The binder covers a largely helical patch on 4-oxalocrotonate tautomerase from Pseudomonadota. One helix, rich in alanine and glycine, supplies much of this surface, and a second helix and nearby loops add a mix of charged and nonpolar side chains.

Target sequence: MPLVRIDLRKGKDAAFRRDVGKAVYEAMLSVGVPKDDRFQVISEHDAGNFLFDPDYLGIHRSDDLVIVQITWNEGRTLEQKKALYKAIAGGLSALGVRPEDVFINLVEVKKENWSFGNGVAQYAS

The binder is a nanobody, which starts as: DVQLVESGGGLVQPGGSLRLSCAASGRTSSIYAMGWFRQAPGKEREFIGAISFELDYIYYALSEKGRFTISRDNSKNTLYLQMNSLRPEDTAVYYCAAILRGSSISKFEKYWGQGTLVTVSS

This is the structural model for those sequences.
Amino acid sequence: MPLVRIDLRKGKDAAFRRDVGKAVYEAMLSVGVPKDDRFQVISEHDAGNFLFDPDYLGIHRSDDLVIVQITWNEGRTLEQKKALYKAIAGGLSALGVRPEDVFINLVEVKKENWSFGNGVAQYAS
Amino acid sequence: DVQLVESGGGLVQPGGSLRLSCAASGRTSSIYAMGWFRQAPGKEREFIGAISFELDYIYYALSEKGRFTISRDNSKNTLYLQMNSLRPEDTAVYYCAAILRGSSISKFEKYWGQGTLVTVSS
Repeated sequence: MPLVRIDLRKGKDAAFRRDVGKAVYEAMLSVGVPKDDRFQVISEHDAGNFLFDPDYLGIHRSDDLVIVQITWNEGRTLEQKKALYKAIAGGLSALGVRPEDVFINLVEVKKENWSFGNGVAQYAS
Repeated sequence: DVQLVESGGGLVQPGGSLRLSCAASGRTSSIYAMGWFRQAPGKEREFIGAISFELDYIYYALSEKGRFTISRDNSKNTLYLQMNSLRPEDTAVYYCAAILRGSSISKFEKYWGQGTLVTVSS
């Protein structure tokens, strides 16, 4: 079960934001995430609330930066993670987001660290 | 600037196939991505899929993944959409679009073709 957060600057329309979310979802399917597992939060930010290093590690970023954070269960291989990074960057690139503007962070958690509702740890019963 | 011309639309029976073409001319070396969209009467424009020239990656919408194939011919600056197992609900005007690399990344330059009509009817 993944939880996805997508953060970007204001200035893109609703169709673009929907397509970005869809491209990330499709990328996750390509590495074995179940079809019905889609939880996404897409947030737009004013310039003063979206701060980033434009040249970190020699990668030049622009105001079109899209930050994708995925929280999911541990257990995927490095090769699966690399495949996911390529699929996300590829999908967003097909929508006009430069690869340099695709920032991905994976957060791996134990199954016990989820509560999907009702105050219960559904994966740890 | 870039000009996009779609072709290959027409009338086809259910279960048939069509191959659409989109020929690009003008500033084609600046093309960042190209894709296909469709719009049925009275409906919102629907994204079919796109190819990133930057990463040579093809993205498809989930609902059309098994029947539609996007490809390109770099020597002719042509994008293709191969449509198989066509159904009446695939009836729409099909549009090609291109995104060009501009001087400012925050401002996408997107170009659209005029569209080609596909009618799936017995």

Residues are numbered sequentially along each chain, not by an antibody scheme. All structures are modelled, and every effect comes from comparing predicted interfaces rather than from measurement.

At the start, the binder's CDR1 and CDR2 lie along the target from A87 to P99, with CDR3 reaching target G96. Each round edits the parent sequence, meaning the best design so far, and is compared with it.

Round 1 makes the edit Y32->F in CDR1, and predicted binding is greatly improved. The tyrosine rests against target S93, G96 and R98 and hydrogen-bonds to the backbone of V97. Phenylalanine gives up that bond but keeps the other contacts and adds packing with V97 and P99. A plausible reading is that the ring fits this loop better without its hydroxyl. Binder Y59 also shifts its hydrogen bonding from target A23 to D19. F32 is carried forward.

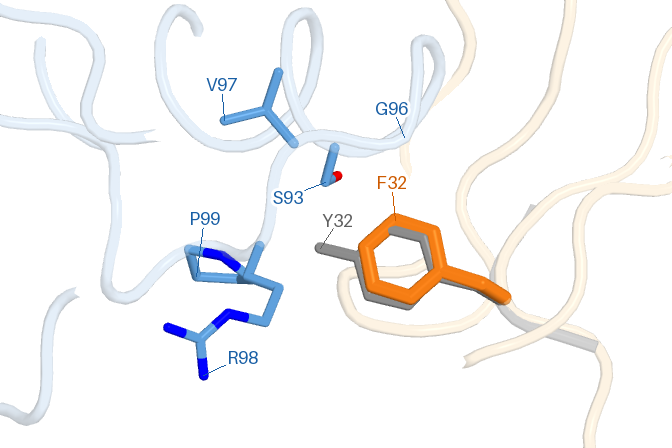
Y32->F beside target S93, G96, V97, R98 and P99, with the old side chain gray, the new one orange and target residues blue. The close-ups each come from a single predicted structure, whose polar contacts are dashed; the description keeps to bonds found in a majority of the models.

Round 2 combines F32->L, Y57->F in CDR2 and F108->Y in CDR3. Computed binding goes down sharply. In the parent sequence, F32 covers the target loop around G96, Y57 lies over target A87, G90 and G91, and F108 only grazes G96. The variant cannot be placed reliably on the target, so there are no new contacts to read, and no single edit can be blamed.

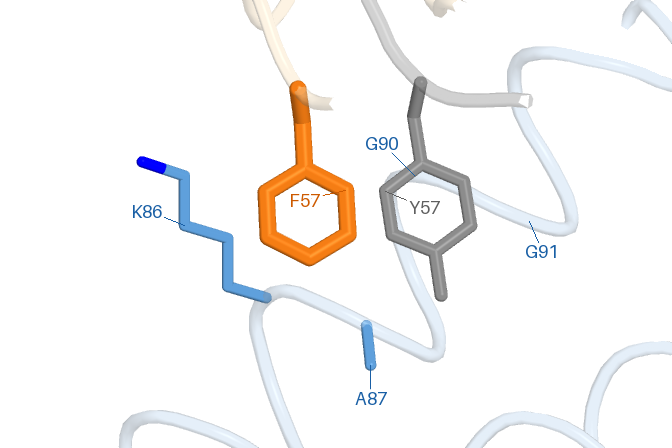
Y57->F with target K86, A87, G90 and G91.

In round 3, F32->V is predicted to impair binding. Where phenylalanine spans target S93 and G96 through P99, valine holds no lasting contact, and binder Y59 loses its hydrogen bonding to target D19. The short, branched side chain probably cannot reach the surface that the ring covers.

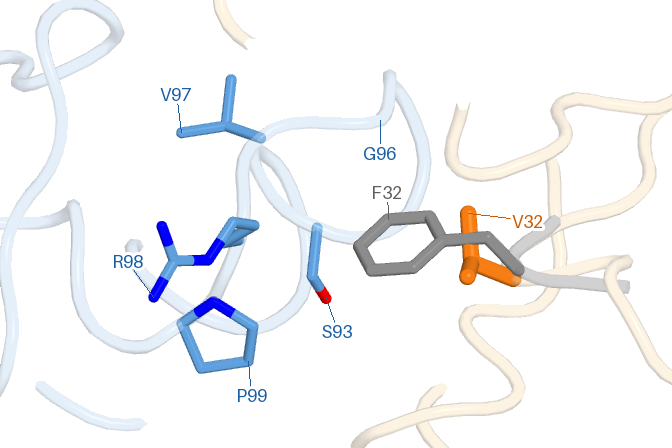
F32->V with target S93 and G96 through P99.

Round 4 tries A50->V in CDR2, and the variant is expected to be a much weaker binder. Binder A50 sits against target A94, whereas the valine variant has no dependable bound arrangement. Two alanines can approach closely, so the likely problem is a lack of room for extra methyl groups.

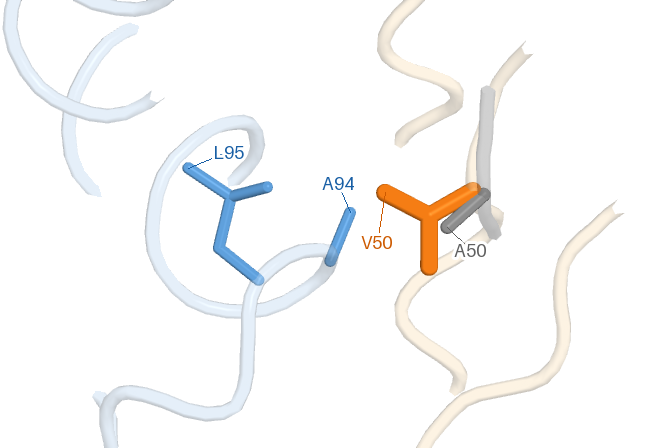
A50->V laid onto the parent's pose, near target A94 and L95.

Round 5 brings together F32->Y, Y57->M and, in CDR3, I105->P. Predicted binding is greatly reduced. Binder I105 normally touches target D64, G96 and V97, and its backbone hydrogen-bonds to D64. Proline restricts the backbone and lacks an amide hydrogen, which could disturb this arrangement. However, the variant also reverses round 1 and removes the ring at 57, and its complex is too uncertain to separate these effects.

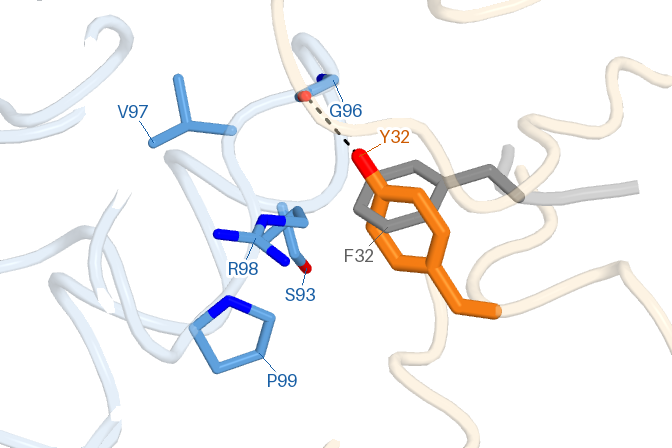
F32->Y with target S93, G96, V97, R98 and P99.

With Y57->L alone in round 6, computed binding goes down steeply. The tyrosine lies across target A87, G90 and G91, while the leucine variant finds no convincing position on the target. Glycines leave a helix face flat and its backbone exposed, which probably suits a broad ring better than a branched side chain.

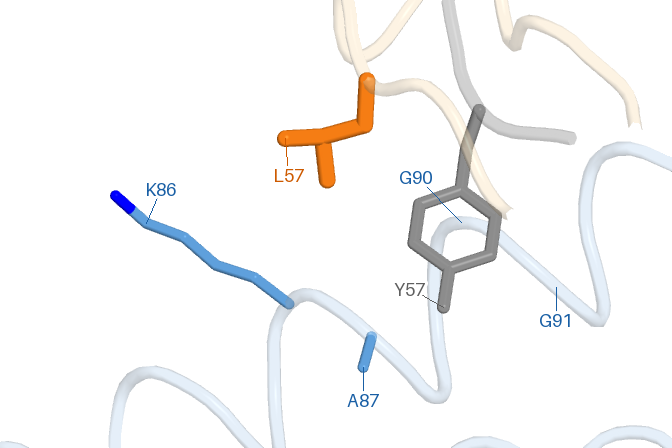
Y57->L beside target K86, A87, G90 and G91.

Round 7 introduces S104->D in CDR3, which is predicted to impair binding severely. Serine just brushes target D64, and aspartate makes no consistent contact. Elsewhere, the binder's framework residue F47 loses target D19 and L95, although binder Y59 gains E26 and G91. Repulsion between the new carboxylate and target D64 may contribute to the loss.

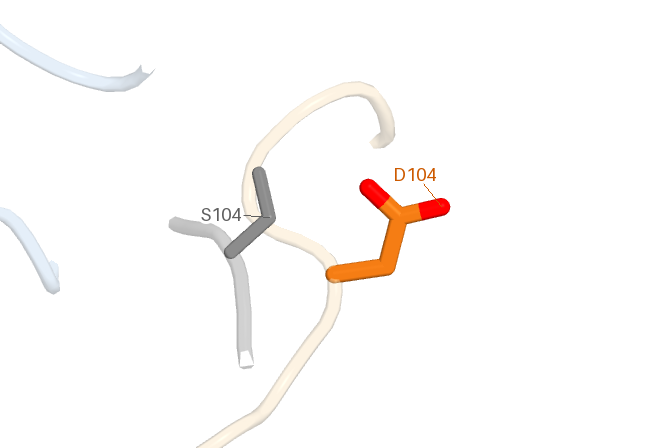
S104->D with the old binder laid onto the new pose and no target residue close enough to draw.

Round 8 makes A50->F, Y57->Q and, in CDR3, I99->Y. The result is expected to be a far weaker binder. The old residues meet target A94, the A87 to G91 stretch and, lightly, L95 and G96, respectively. No trustworthy complex emerges for the variant. Crowding at 50 and loss of the ring at 57 would fit rounds 4 and 6, but the share of each edit is unknown.

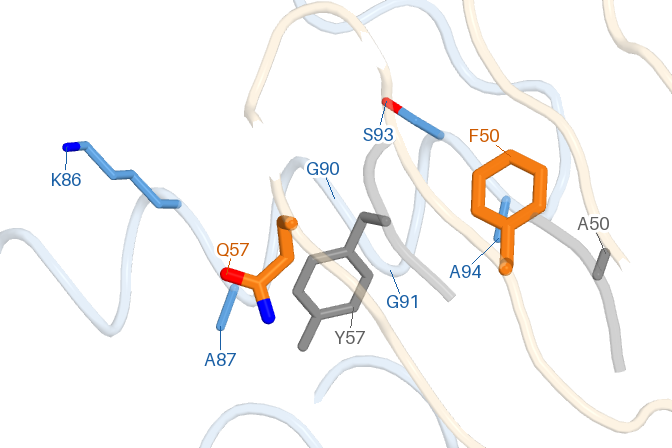
Y57->Q and A50->F with target K86, A87, G90, G91, S93 and A94.

After S104->G in round 9, predicted binding is reduced. The light touch on target D64 disappears, binder L55 loses target G90, and binder Y59 stops hydrogen-bonding to target D19. Glycine carries no charge, so repulsion cannot explain both results at 104. Serine may instead help hold CDR3 in a useful shape.

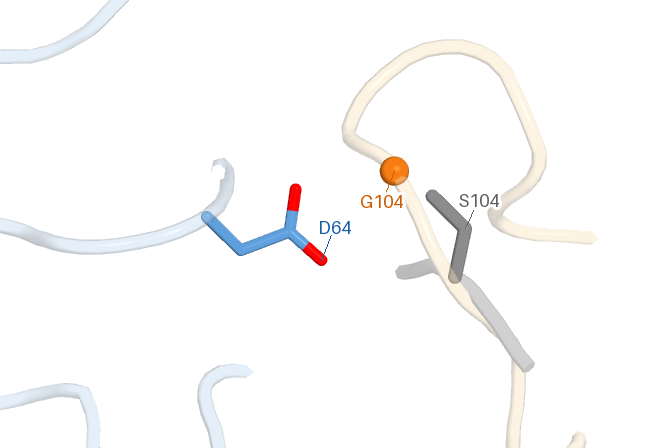
S104->G near target D64.

Round 10 tests E54->F in CDR2, and computed binding goes down by a wide margin. Glutamate contacts only target P99, whereas phenylalanine also reaches A89, G90 and S93. Meanwhile binder A50 loses target A94, L55 loses S93, and F47 loses D19. The bulky ring may gain its contacts by displacing other parts of the binder, so more packing at one position need not make a better interface.

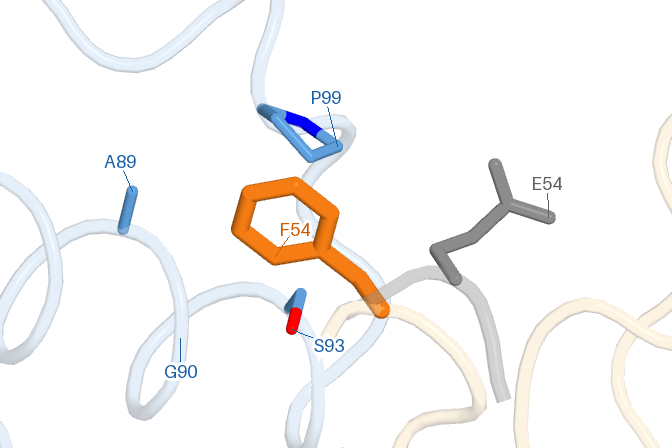
E54->F with target A89, G90, S93 and P99.

Round 11 tests E109->F in CDR3, and predicted binding is improved. Glutamate has no stable partner on the target. Phenylalanine lightly touches target A94, and neighboring binder F108 gains contact with target L95. The direct contact is small, so the benefit may come from replacing a charge near nonpolar surface and settling the loop. F109 joins F32 in the parent sequence.

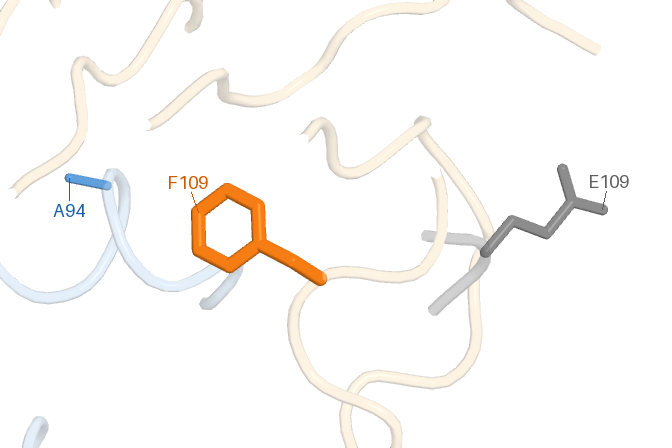
E109->F near target A94, with the old binder laid onto the new pose.

In round 12, I105->A gives what is expected to be a weaker binder. Isoleucine reaches target K12, F16, D64, G96 and V97, but alanine retains only D64. The larger hydrophobic side chain appears to fill a space between separate target segments that a methyl group cannot bridge.

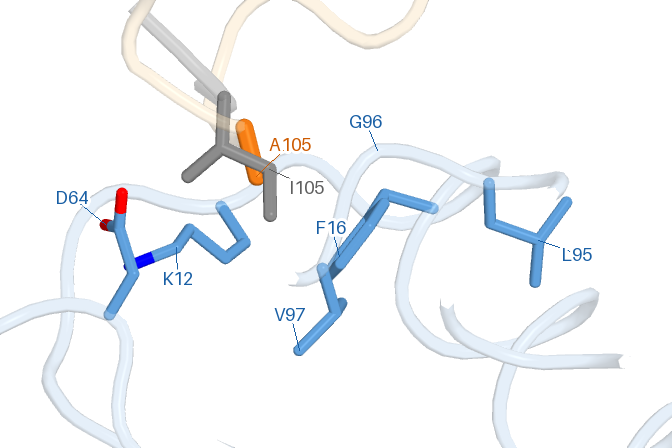
I105->A among target K12, F16, D64, L95, G96 and V97.

Round 13 makes the edit F109->S, and computed binding goes down. The contact with target A94 vanishes, binder F108 loses target L95, and binder Y59 loses its hydrogen bond to target D19. Serine is uncharged too, which suggests that the gain in round 11 involves the ring's nonpolar bulk and not merely the removal of a charge.

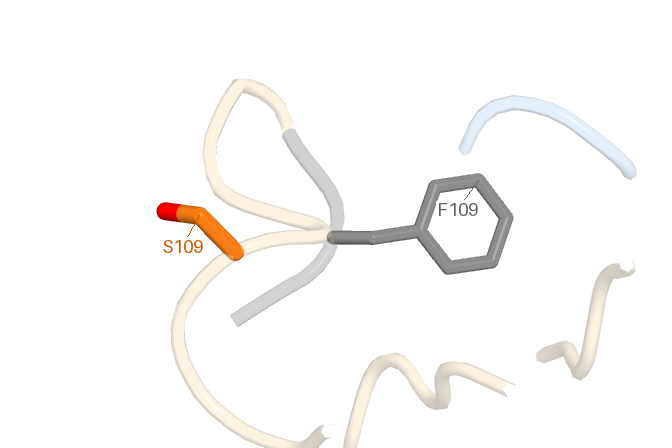
F109->S with the old binder laid onto the new pose and no target residue within drawing distance.

Y57->V, in round 14, is predicted to impair binding. Valine keeps target G90 but loses A87 and G91. As with leucine, an aliphatic side chain seems a poor substitute for a ring on this flat face. The drop is smaller than in round 6, but the parent sequence differs, so the two are not directly comparable.

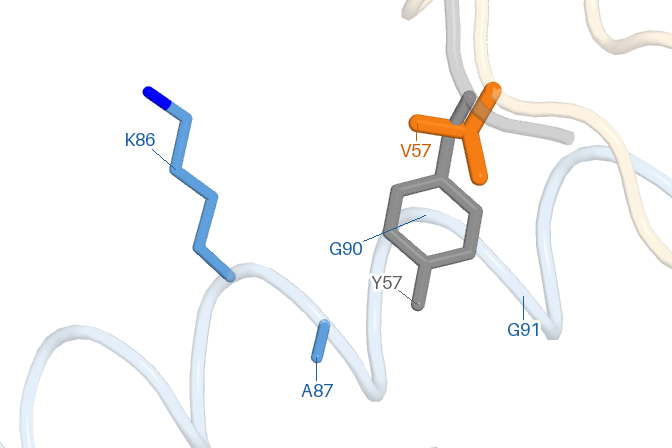
Y57->V beside target K86, A87, G90 and G91.

Round 15 combines A33->S in CDR1 with E54->I and F108->Y, and predicted binding is improved. Serine keeps alanine's contact with target A94 and adds a hydrogen bond to its backbone. Isoleucine rests against target P99, which glutamate only skims. Tyrosine retains phenylalanine's contacts with target F16 and L95, adds A15 and D19, and hydrogen-bonds to D19. Binder Y59 gives up its own bond to D19 and its contact with K22, meeting target E26 and G91 instead.

Each change is chemically reasonable, but none is tested alone, so the credit belongs to the set. F108->Y also appears in round 2, a reminder that a combination says little about any one member. All three edits are kept.

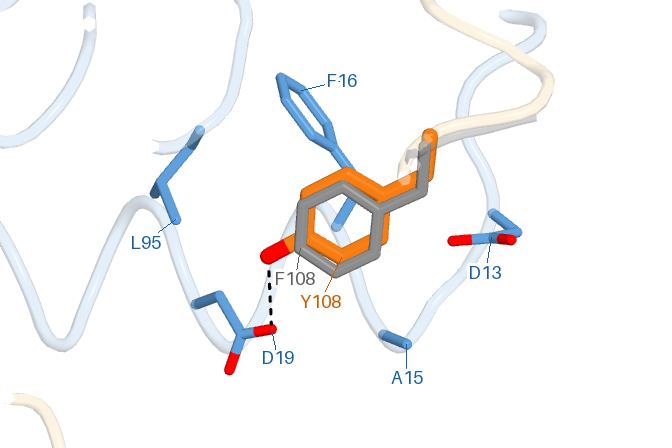
F108->Y with target D13, A15, F16, D19 and L95.

The best design overall is that of round 15, carrying Y32->F, A33->S, E54->I, F108->Y and E109->F. Its interface is modelled with confidence, and it is expected to be a much stronger binder than the start.

Final sequence: DVQLVESGGGLVQPGGSLRLSCAASGRTSSIFSMGWFRQAPGKEREFIGAISFILDYIYYALSEKGRFTISRDNSKNTLYLQMNSLRPEDTAVYYCAAILRGSSISKYFKYWGQGTLVTVSS

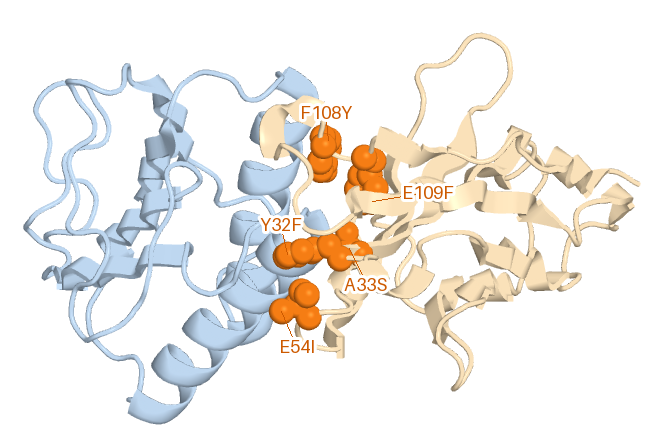
The whole final complex, with the target pale blue, the binder pale orange and the side chains that differ from the start as orange spheres.

Against this target, the predictions favor aromatic rings over the glycine-containing surfaces: binder F32 on the loop around target G96, and binder Y57 across target G90 and G91. Around target A94 they favor small binder residues, namely alanine at 50 and, as part of a combination, serine at 33. Binder S52, L55, Y59 and F47 also carry the interface, though no alternatives to them are tested.

In CDR3, the predictions favor serine at 104, a large hydrophobic side chain such as isoleucine at 105, and phenylalanine at 109. Tyrosine at 108, bonded to target D19, and isoleucine at CDR2 position 54, against target P99, are supported only together with S33. The changes to avoid are aliphatic replacements for the rings at 32 and 57, added bulk at 50, phenylalanine at 54, aspartate or glycine at 104, and small side chains at 105 or 109.